The target is a DUF2513 domain-containing protein from Gammaproteobacteria.

Target sequence: MRIDYEFIEQILEVFLNSDSPIVNWQNFDDLDSDKFVFHMEIMADKNLVVGINITGDLCLRNFSKGYPDGYNIILVDWRLTADGHDFAAALTKPDILLTIKDKFRKEGLSAVIDVSKKIASKQVLKLLDE

Starting binder sequence: HKRKVIISILYQYIDDDGHIIEIIVTPITDDDGTRYFLDVFDLNADDPDEPIESDEFDDDERADLEDALADAGLELEETDNGPRVRPLQ

Predicted structure:
């Protein structure tokens, strides 16, 4: 499965638009479970999102008993890390998302994080010069 | 096709030996009612993917599940954010 940066942006919007600091599986509606688990886990690999529990694990698990083709999603709360918020602030800008979709669609998550932040930083620097 | 999703309820604590213990309650509902699986894991064990305890409770055994949790000092509570396992008060 390839990373879908528009789908990552949709996940990030759920966190940003929540009135609560607590987000969990119930805040997501009508999702492809394979696509959701894949993108959440790869975001966690880059320390963008963590579970609120002793291990920090997202608790998005495969069935361990009697059900070999499915997910056992343990109802835990999730939050964006500081790095997650920095990336979200950049990627949720429509012009940055369009640039990523047009020019960086096949790049890895690290490259997309760096490019998104650099574009956003240039926009901020323009405001300081004005 | 989409994979099936089952929602489970977690309680974690650190025991006297410093091991992370996970208690997982899994309700499974079908046409005949709701069954409950209770699994206990030691995440610091040699095989952390194998439960150290496993029990199953049928639809009419909900009180037995609540008794098993209470023996561990826990309760199953419905909240505004969904069901939770938490310490008895």
């Amino acid at each position: 499965m390839r990373i879908d940066y528009e789908f990552i942006e949709q996940i990030l919007e759920v966190f940003l638009n929540s009135d609560s600091p607590i987000v969990n599986w119930q805040n997501f509606d009508d999702l492809d479970s394979d696509k959701f688990v894949f993108h959440m886990e790869i975001m966690a690999d880059k320390n963008l999102v963590v579970g609120i529990n002793i291990t920090g694990d997202l608790c998005l698990r495969n069935f361990s008993k009697g059900y070999p083709d499915g997910y056992n999603i343990i109802l835990v709360d999730w939050r964006l890390t500081a790095d997650g918020h920095d990336f979200a602030a950049a990627l949720t800008k429509p012009d940055i998302l369009l640039t990523i979709k047009d020019k960086f669609r096949k790049e890895g998550l690290s490259a997309v994080i760096d490019v998104s932040k650099k574009i956003a930083s240039k926009q901020v620097l323009k405001l300081l010069d004005e | 096709h989409k994979r099936k999703v089952i929602i489970s309820i977690l309680y974690q604590y650190i025991d006297d030996d410093g091991h992370i213990i996970e208690i997982i309650v899994t309700p499974i509902t079908d046409d005949d009612g709701t069954r409950y699986f209770l699994d206990v894991f030691d995440l610091n064990a040699d095989d952390p993917d194998e439960p150290i305890e496993s029990d199953e409770f049928d639809d009419d055994e909900r009180a037995d599940l609540e008794d098993a949790l209470a023996d561990a000092g826990l309760e199953l509570e419905e909240t505004d954010n969904g069901p939770r396992v938490r310490p008895l008060q």

Every structure and binding outcome here was computed, and none was checked by experiment.

## Trial 1: V5W and S8L

With V5W and S8L, the binder underperformed the starting design in silico. Both positions lay in its first strand, where V5 rested against target W25 and I73, and S8 hydrogen-bonded to target N72 while pairing its backbone with I73 and L75. The variant could not be placed reliably, perhaps because larger side chains crowded this pairing.

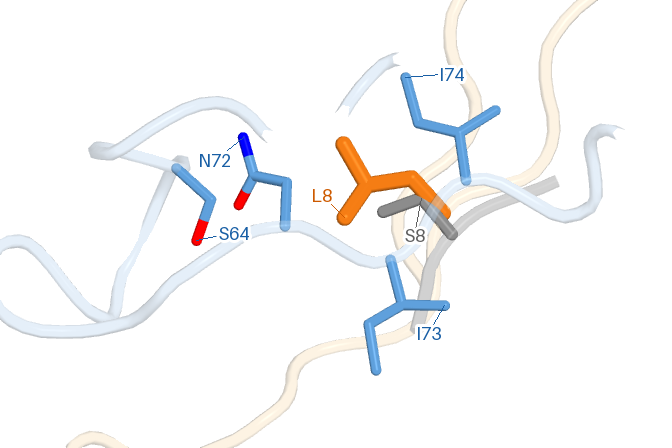
S8L near target N72, I73 and I74, with the old side chain gray, the new one orange and the target's residues blue. The close-ups each come from a single predicted structure, whose polar contacts are dashed; the discussion ignores those that don't recur across predictions.

## Trial 2: I9P and E22P

Predicted binding was weaker after I9P and E22P. Binder I9, in a loop, had only grazed target I74, while E22, in the third strand, had formed a salt bridge with target R61. No dependable binding arrangement emerged. Proline lacks both a charge and a backbone NH, so it may have cost the bridge and distorted the strand. The starting design remained the running best.

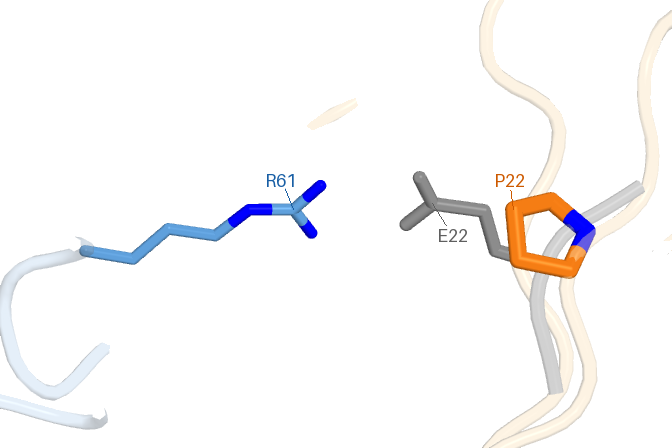
E22P beside target R61, with the variant laid onto the earlier design's pose.

## Trial 3: K2N and L43K

The swaps K2N and L43K were predicted to bind better and entered the running best. In the binder's N-terminal loop, K2 had formed a salt bridge with target D30 and touched L31 and D32; N2 instead hydrogen-bonded to the backbone of target S33. Binder I6 also gained a backbone hydrogen bond to target N72. These bonds may have outweighed any repulsion between the binder's new K43 and target R61.

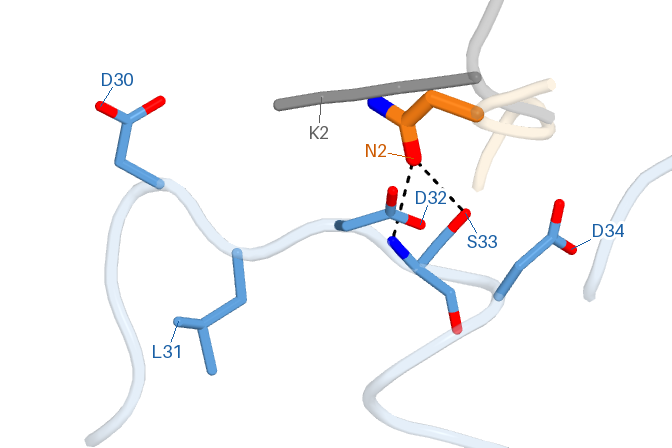
K2N beside target D30, L31, D32, S33 and D34.

## Trial 4: I6Q and S8A

Combining I6Q with S8A underperformed the running best in silico. Both binder positions kept their backbone pairing with the target strand. However, Q6 lay against target Y67 rather than F63, and A8 had no hydroxyl to bond with target N72. Either loss could explain the result, suggesting that side chains mattered even with the strands paired.

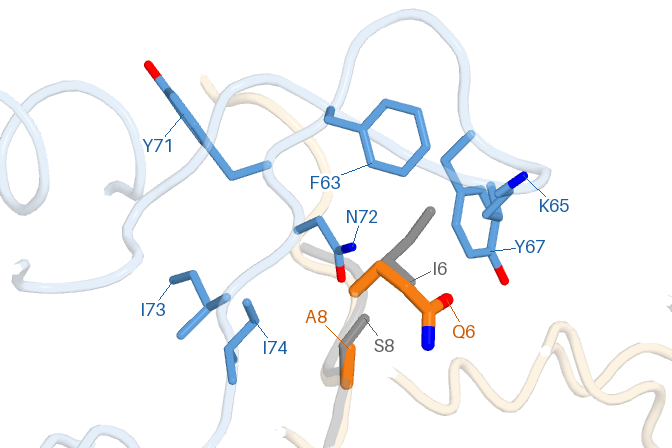
I6Q and S8A near target F63, Y67, Y71, N72, I73 and I74.

## Trial 5: H1G

H1G alone strengthened predicted binding and was carried forward. The binder's terminal histidine had hardly met target D34, whereas G1 hydrogen-bonded to it through the backbone. Having no side chain, glycine probably let the chain end settle closer.

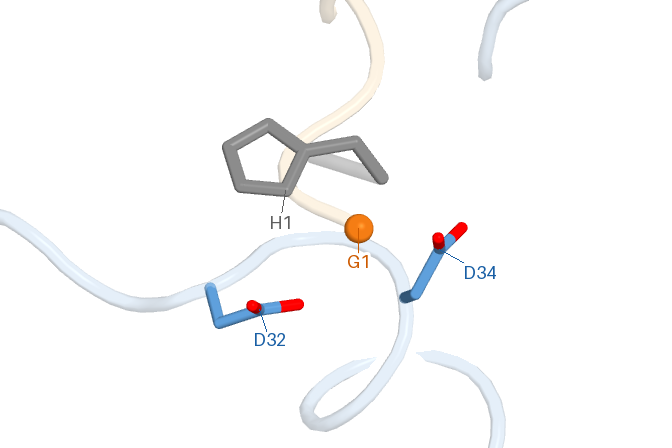
H1G near target D32 and D34.

## Trial 6: R84Q

R84Q left predicted binding about the same and was not kept. In the running best, R84 of the binder's seventh strand only brushed target N24 and L75, and Q84 made no lasting contact. This peripheral position seemed to contribute little.

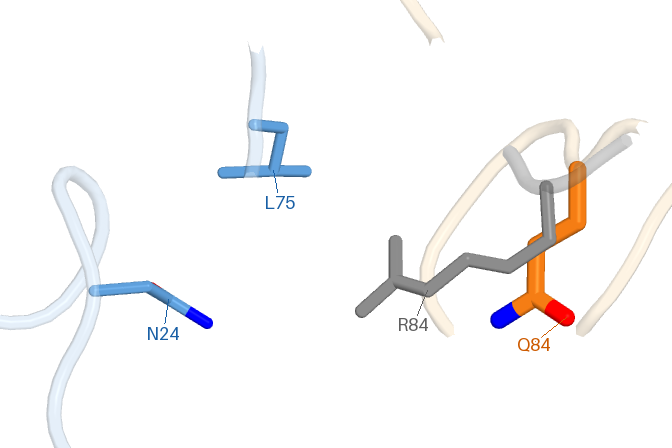
R84Q near target N24 and L75.

## Trial 7: Q12F and I28R

A binder carrying Q12F and I28R was predicted to bind worse. Its Q12 had hydrogen-bonded to the backbone of target I54, which phenylalanine's side chain cannot do. Its I28 had sat against target F63 and Y67, but R28 only skimmed K65 and Y67, plausibly a poor place for more positive charge. Binder I14 and I20 also lost target I54, and the salt bridge to target R61 disappeared.

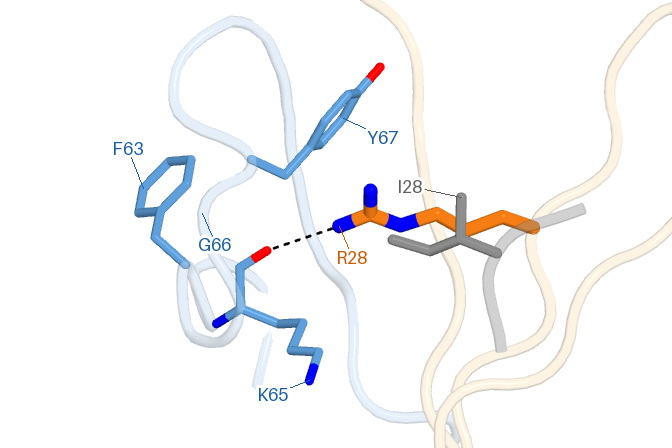
I28R near target F63, K65, G66 and Y67.

## Trial 8: N2K and E22P

N2K together with E22P weakened predicted binding. Restoring the binder's lysine removed N2's contact with target D32 and its hydrogen bond to S33, while P22 gave up the salt bridge to target R61. Neither new residue found a stable partner, and binder G1 lost its backbone pairing with target D34. The cost could have come from either site.

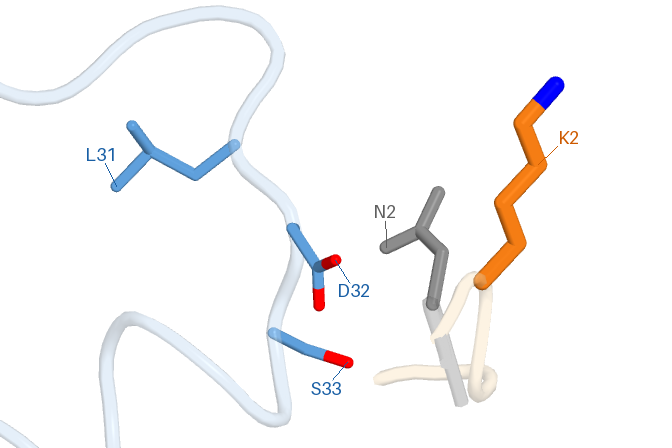
N2K beside target L31, D32 and S33.

## Trial 9: V5K and S8T

Predicted binding fell sharply with V5K and S8T, and the complex could not be modelled with confidence. Lysine brought a charge to the binder position facing hydrophobic target W25 and I73. Threonine retained the hydroxyl that S8 offered target N72 but added a methyl branch. Either change might have disturbed the strand pairing.

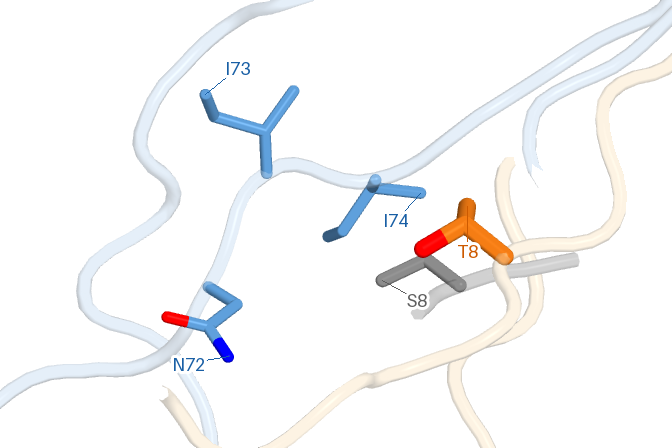
S8T near target N72, I73 and I74.

## Trial 10: I6Y and I9E

The variant with I6Y and I9E far outperformed the running best in silico and replaced it. Binder Y6 kept the backbone pairing and the contact with target F63, and also reached P68; aromatic rings often stack well against proline. Binder E9 leaned on target L75, where I9 had no consistent partner. Elsewhere, binder I7 gained target L75, T26 gained N72 and F37 gained P68. The tyrosine is an appealing explanation, but it was not tested alone.

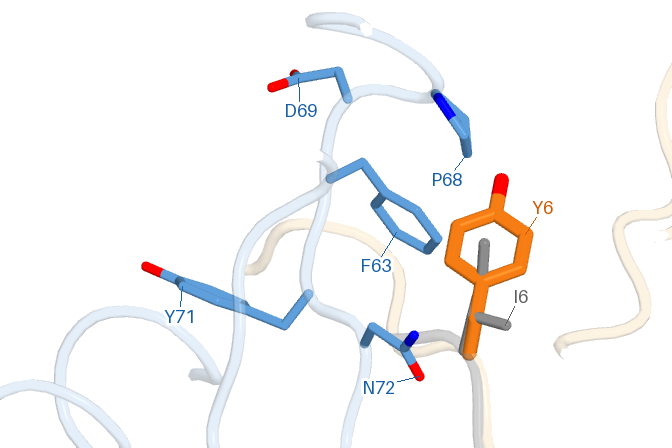
I6Y near target F63, P68, D69, Y71 and N72.

## Trial 11: R3Y and E9L

After R3Y and E9L, predicted binding was much weaker. Binder R3 had formed salt bridges with target D34 and D69 and hydrogen bonds with S33 and Y71. Y3 merely rested against D34 and G70, and binder G1 lost its bonds to D34. Since binder L9 still touched target L75, losing arginine between the acidic residues was the likelier cause.

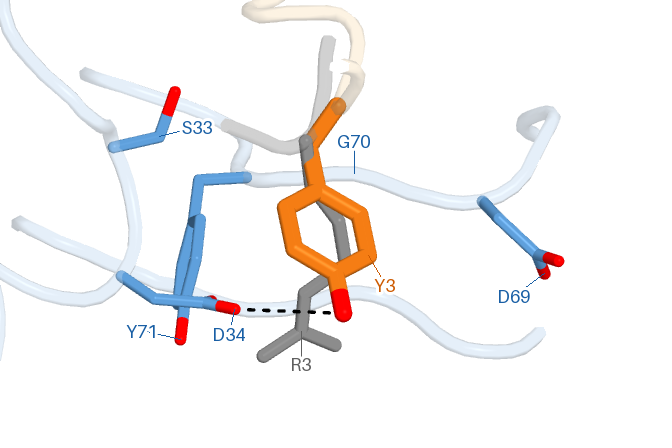
R3Y among target S33, D34, D69, G70 and Y71.

## Trial 12: V5W

On its own, V5W was predicted to bind far worse. Valine had fitted against target W25 and I73; tryptophan kept I73, left W25 and spread toward S33, V37 and Y71. Farther away, binder L10 lost target V76 and binder F37 lost P68. The large ring probably shifted the binder, so touching more residues locally did not mean a better fit.

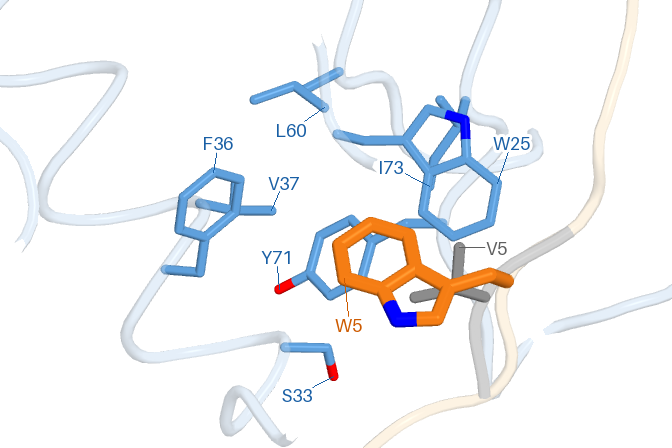
V5W among target W25, S33, V37, Y71 and I73.

## Trial 13: K4A and E9N

Predicted binding grew stronger with K4A and E9N, and both swaps joined the running best. Binder A4 preserved the backbone bond to target Y71, while N9 touched target I74 and L75 only lightly, with less hold on L75 than E9 had. Binder S54 switched its hydrogen bond from target S64 to K65. These contacts do not clearly explain the gain.

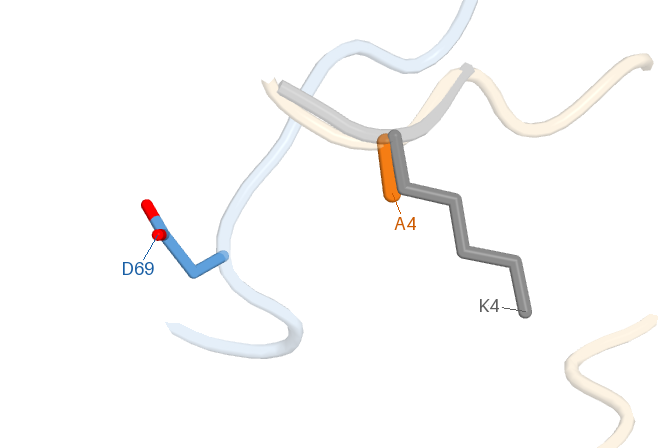
K4A near target D69.

## Trial 14: I7V and E56D

I7V and E56D, each a side chain shortened by a carbon, underperformed in silico. Binder I7 had nestled against target I73 and L75, which V7 scarcely reached. In the binder's fifth strand, E56 had hydrogen-bonded to target Y67, but D56 held no contact. Binder F37 also lost target F63 and K65. Reach may have mattered at either position.

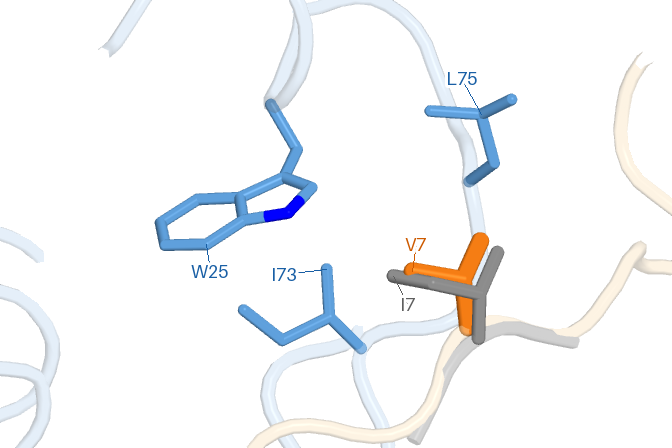
I7V near target W25, I73 and L75.

## Trial 15: I20F and E22K

The binder with I20F and E22K was predicted to bind much worse. In its third strand, F20 kept target I54 but lost the contact I20 had with T55. Reversing the charge at binder position 22 removed the salt bridge and may have caused repulsion from target R61. The effects spread, with binder R3 losing target D69 and binder Y6 losing F63.

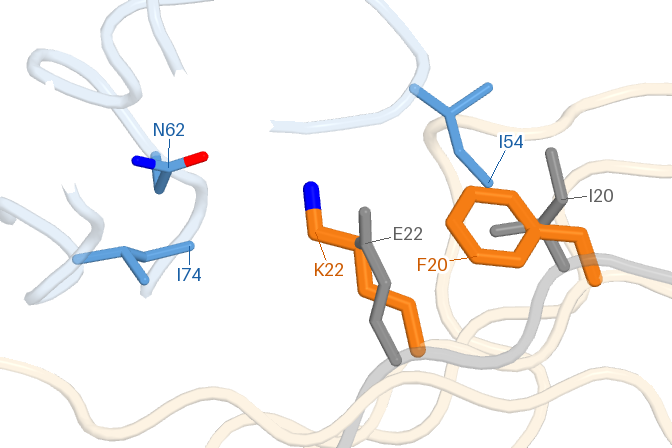
I20F and E22K near target I54, N62 and I74, with the old binder laid onto the new pose.

## Trial 16: Y13N and E22D

Y13N with E22D weakened predicted binding greatly. Binder Y13 had only a glancing contact with target I54, and N13 had none that persisted. Binder D22 kept the negative charge yet made no salt bridge with target R61, suggesting that glutamate's length mattered too. An effect of N13 on the binder's second strand could not be excluded.

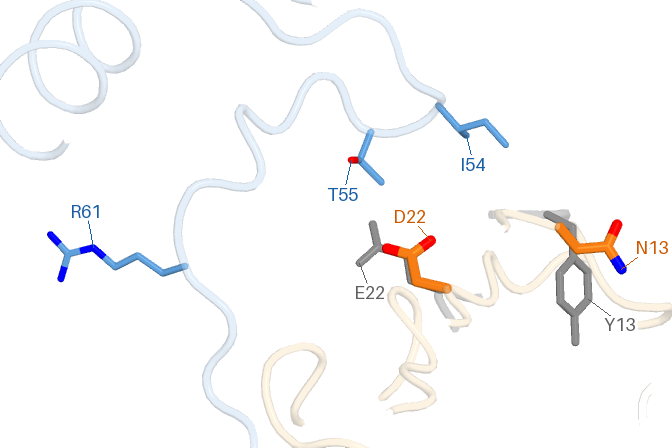
E22D and Y13N near target I54, T55 and R61.

## Trial 17: Q12L and I24G

With Q12L and I24G, the design underperformed badly in silico and had no trustworthy placement on the target. Leucine could not supply binder Q12's hydrogen bond to the backbone of target I54. Glycine removed the binder side chain that had covered target I74, and its flexibility may also have loosened the third strand.

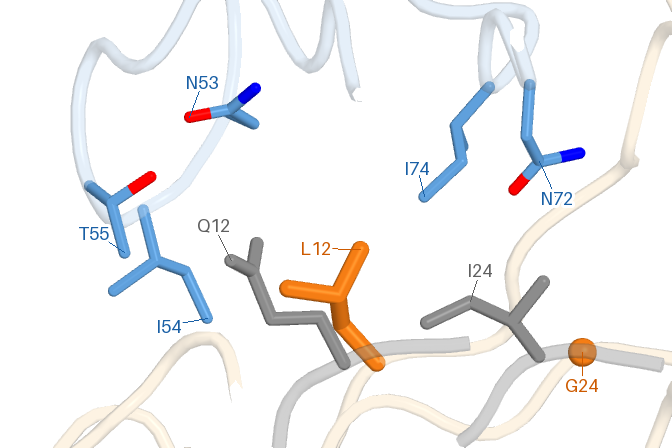
Q12L and I24G near target N53, I54, T55, N72 and I74.

## What the predictions favor

The overall best design came from trial 13. It carried H1G, K2N, K4A, I6Y, I9N and L43K relative to the start and was predicted to bind far better, with a confidently modelled interface.

Final binder sequence: GNRAVYISNLYQYIDDDGHIIEIIVTPITDDDGTRYFLDVFDKNADDPDEPIESDEFDDDERADLEDALADAGLELEETDNGPRVRPLQ

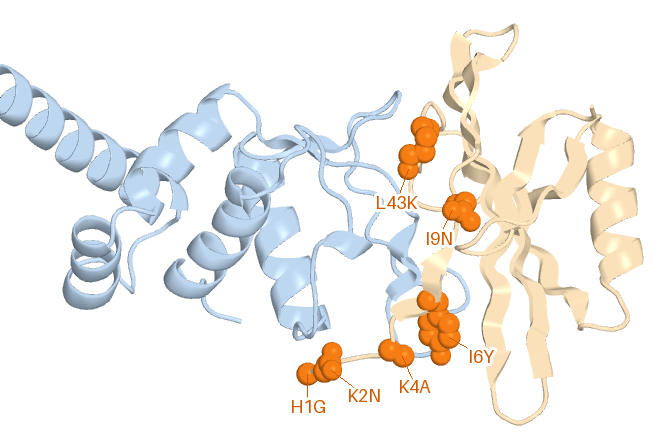
The whole final complex, with the target pale blue, the binder pale orange and side chains that differ from the start as orange spheres.

The predictions favor a binder whose residues 4, 6 and 8 pair through their backbones with target Y71, I73 and L75. Along that stretch, they favor compact V5 against target W25 and I73, aromatic Y6 against F63 and P68, I7 reaching I73 and L75, and small, polar S8 beside N72. At the binder's N-terminus, the preferred combination is G1 close to target D34, N2 bonding to S33, and positive R3 between D34 and D69.

Around this core, the modelled interface uses hydrophobic binder L10 and I24 on target I74, I14 and I20 on I54, and I28 and F37 on the F63 and P68 patch. Its polar anchors include binder Q12 at the backbone of target I54, and glutamates at 22 and 56 long enough to reach target R61 and Y67. Every variant that replaced binder E22 fared worse, although each carried another swap.

The clearest thing to avoid is tryptophan's bulk at binder position 5, which weakened predicted binding by itself. With less certainty, since the swaps came in pairs, the predictions also disfavor charge at position 5, proline or glycine within the third strand, replacing R3, S8 or Q12, and shortening side chains that already reach their partners.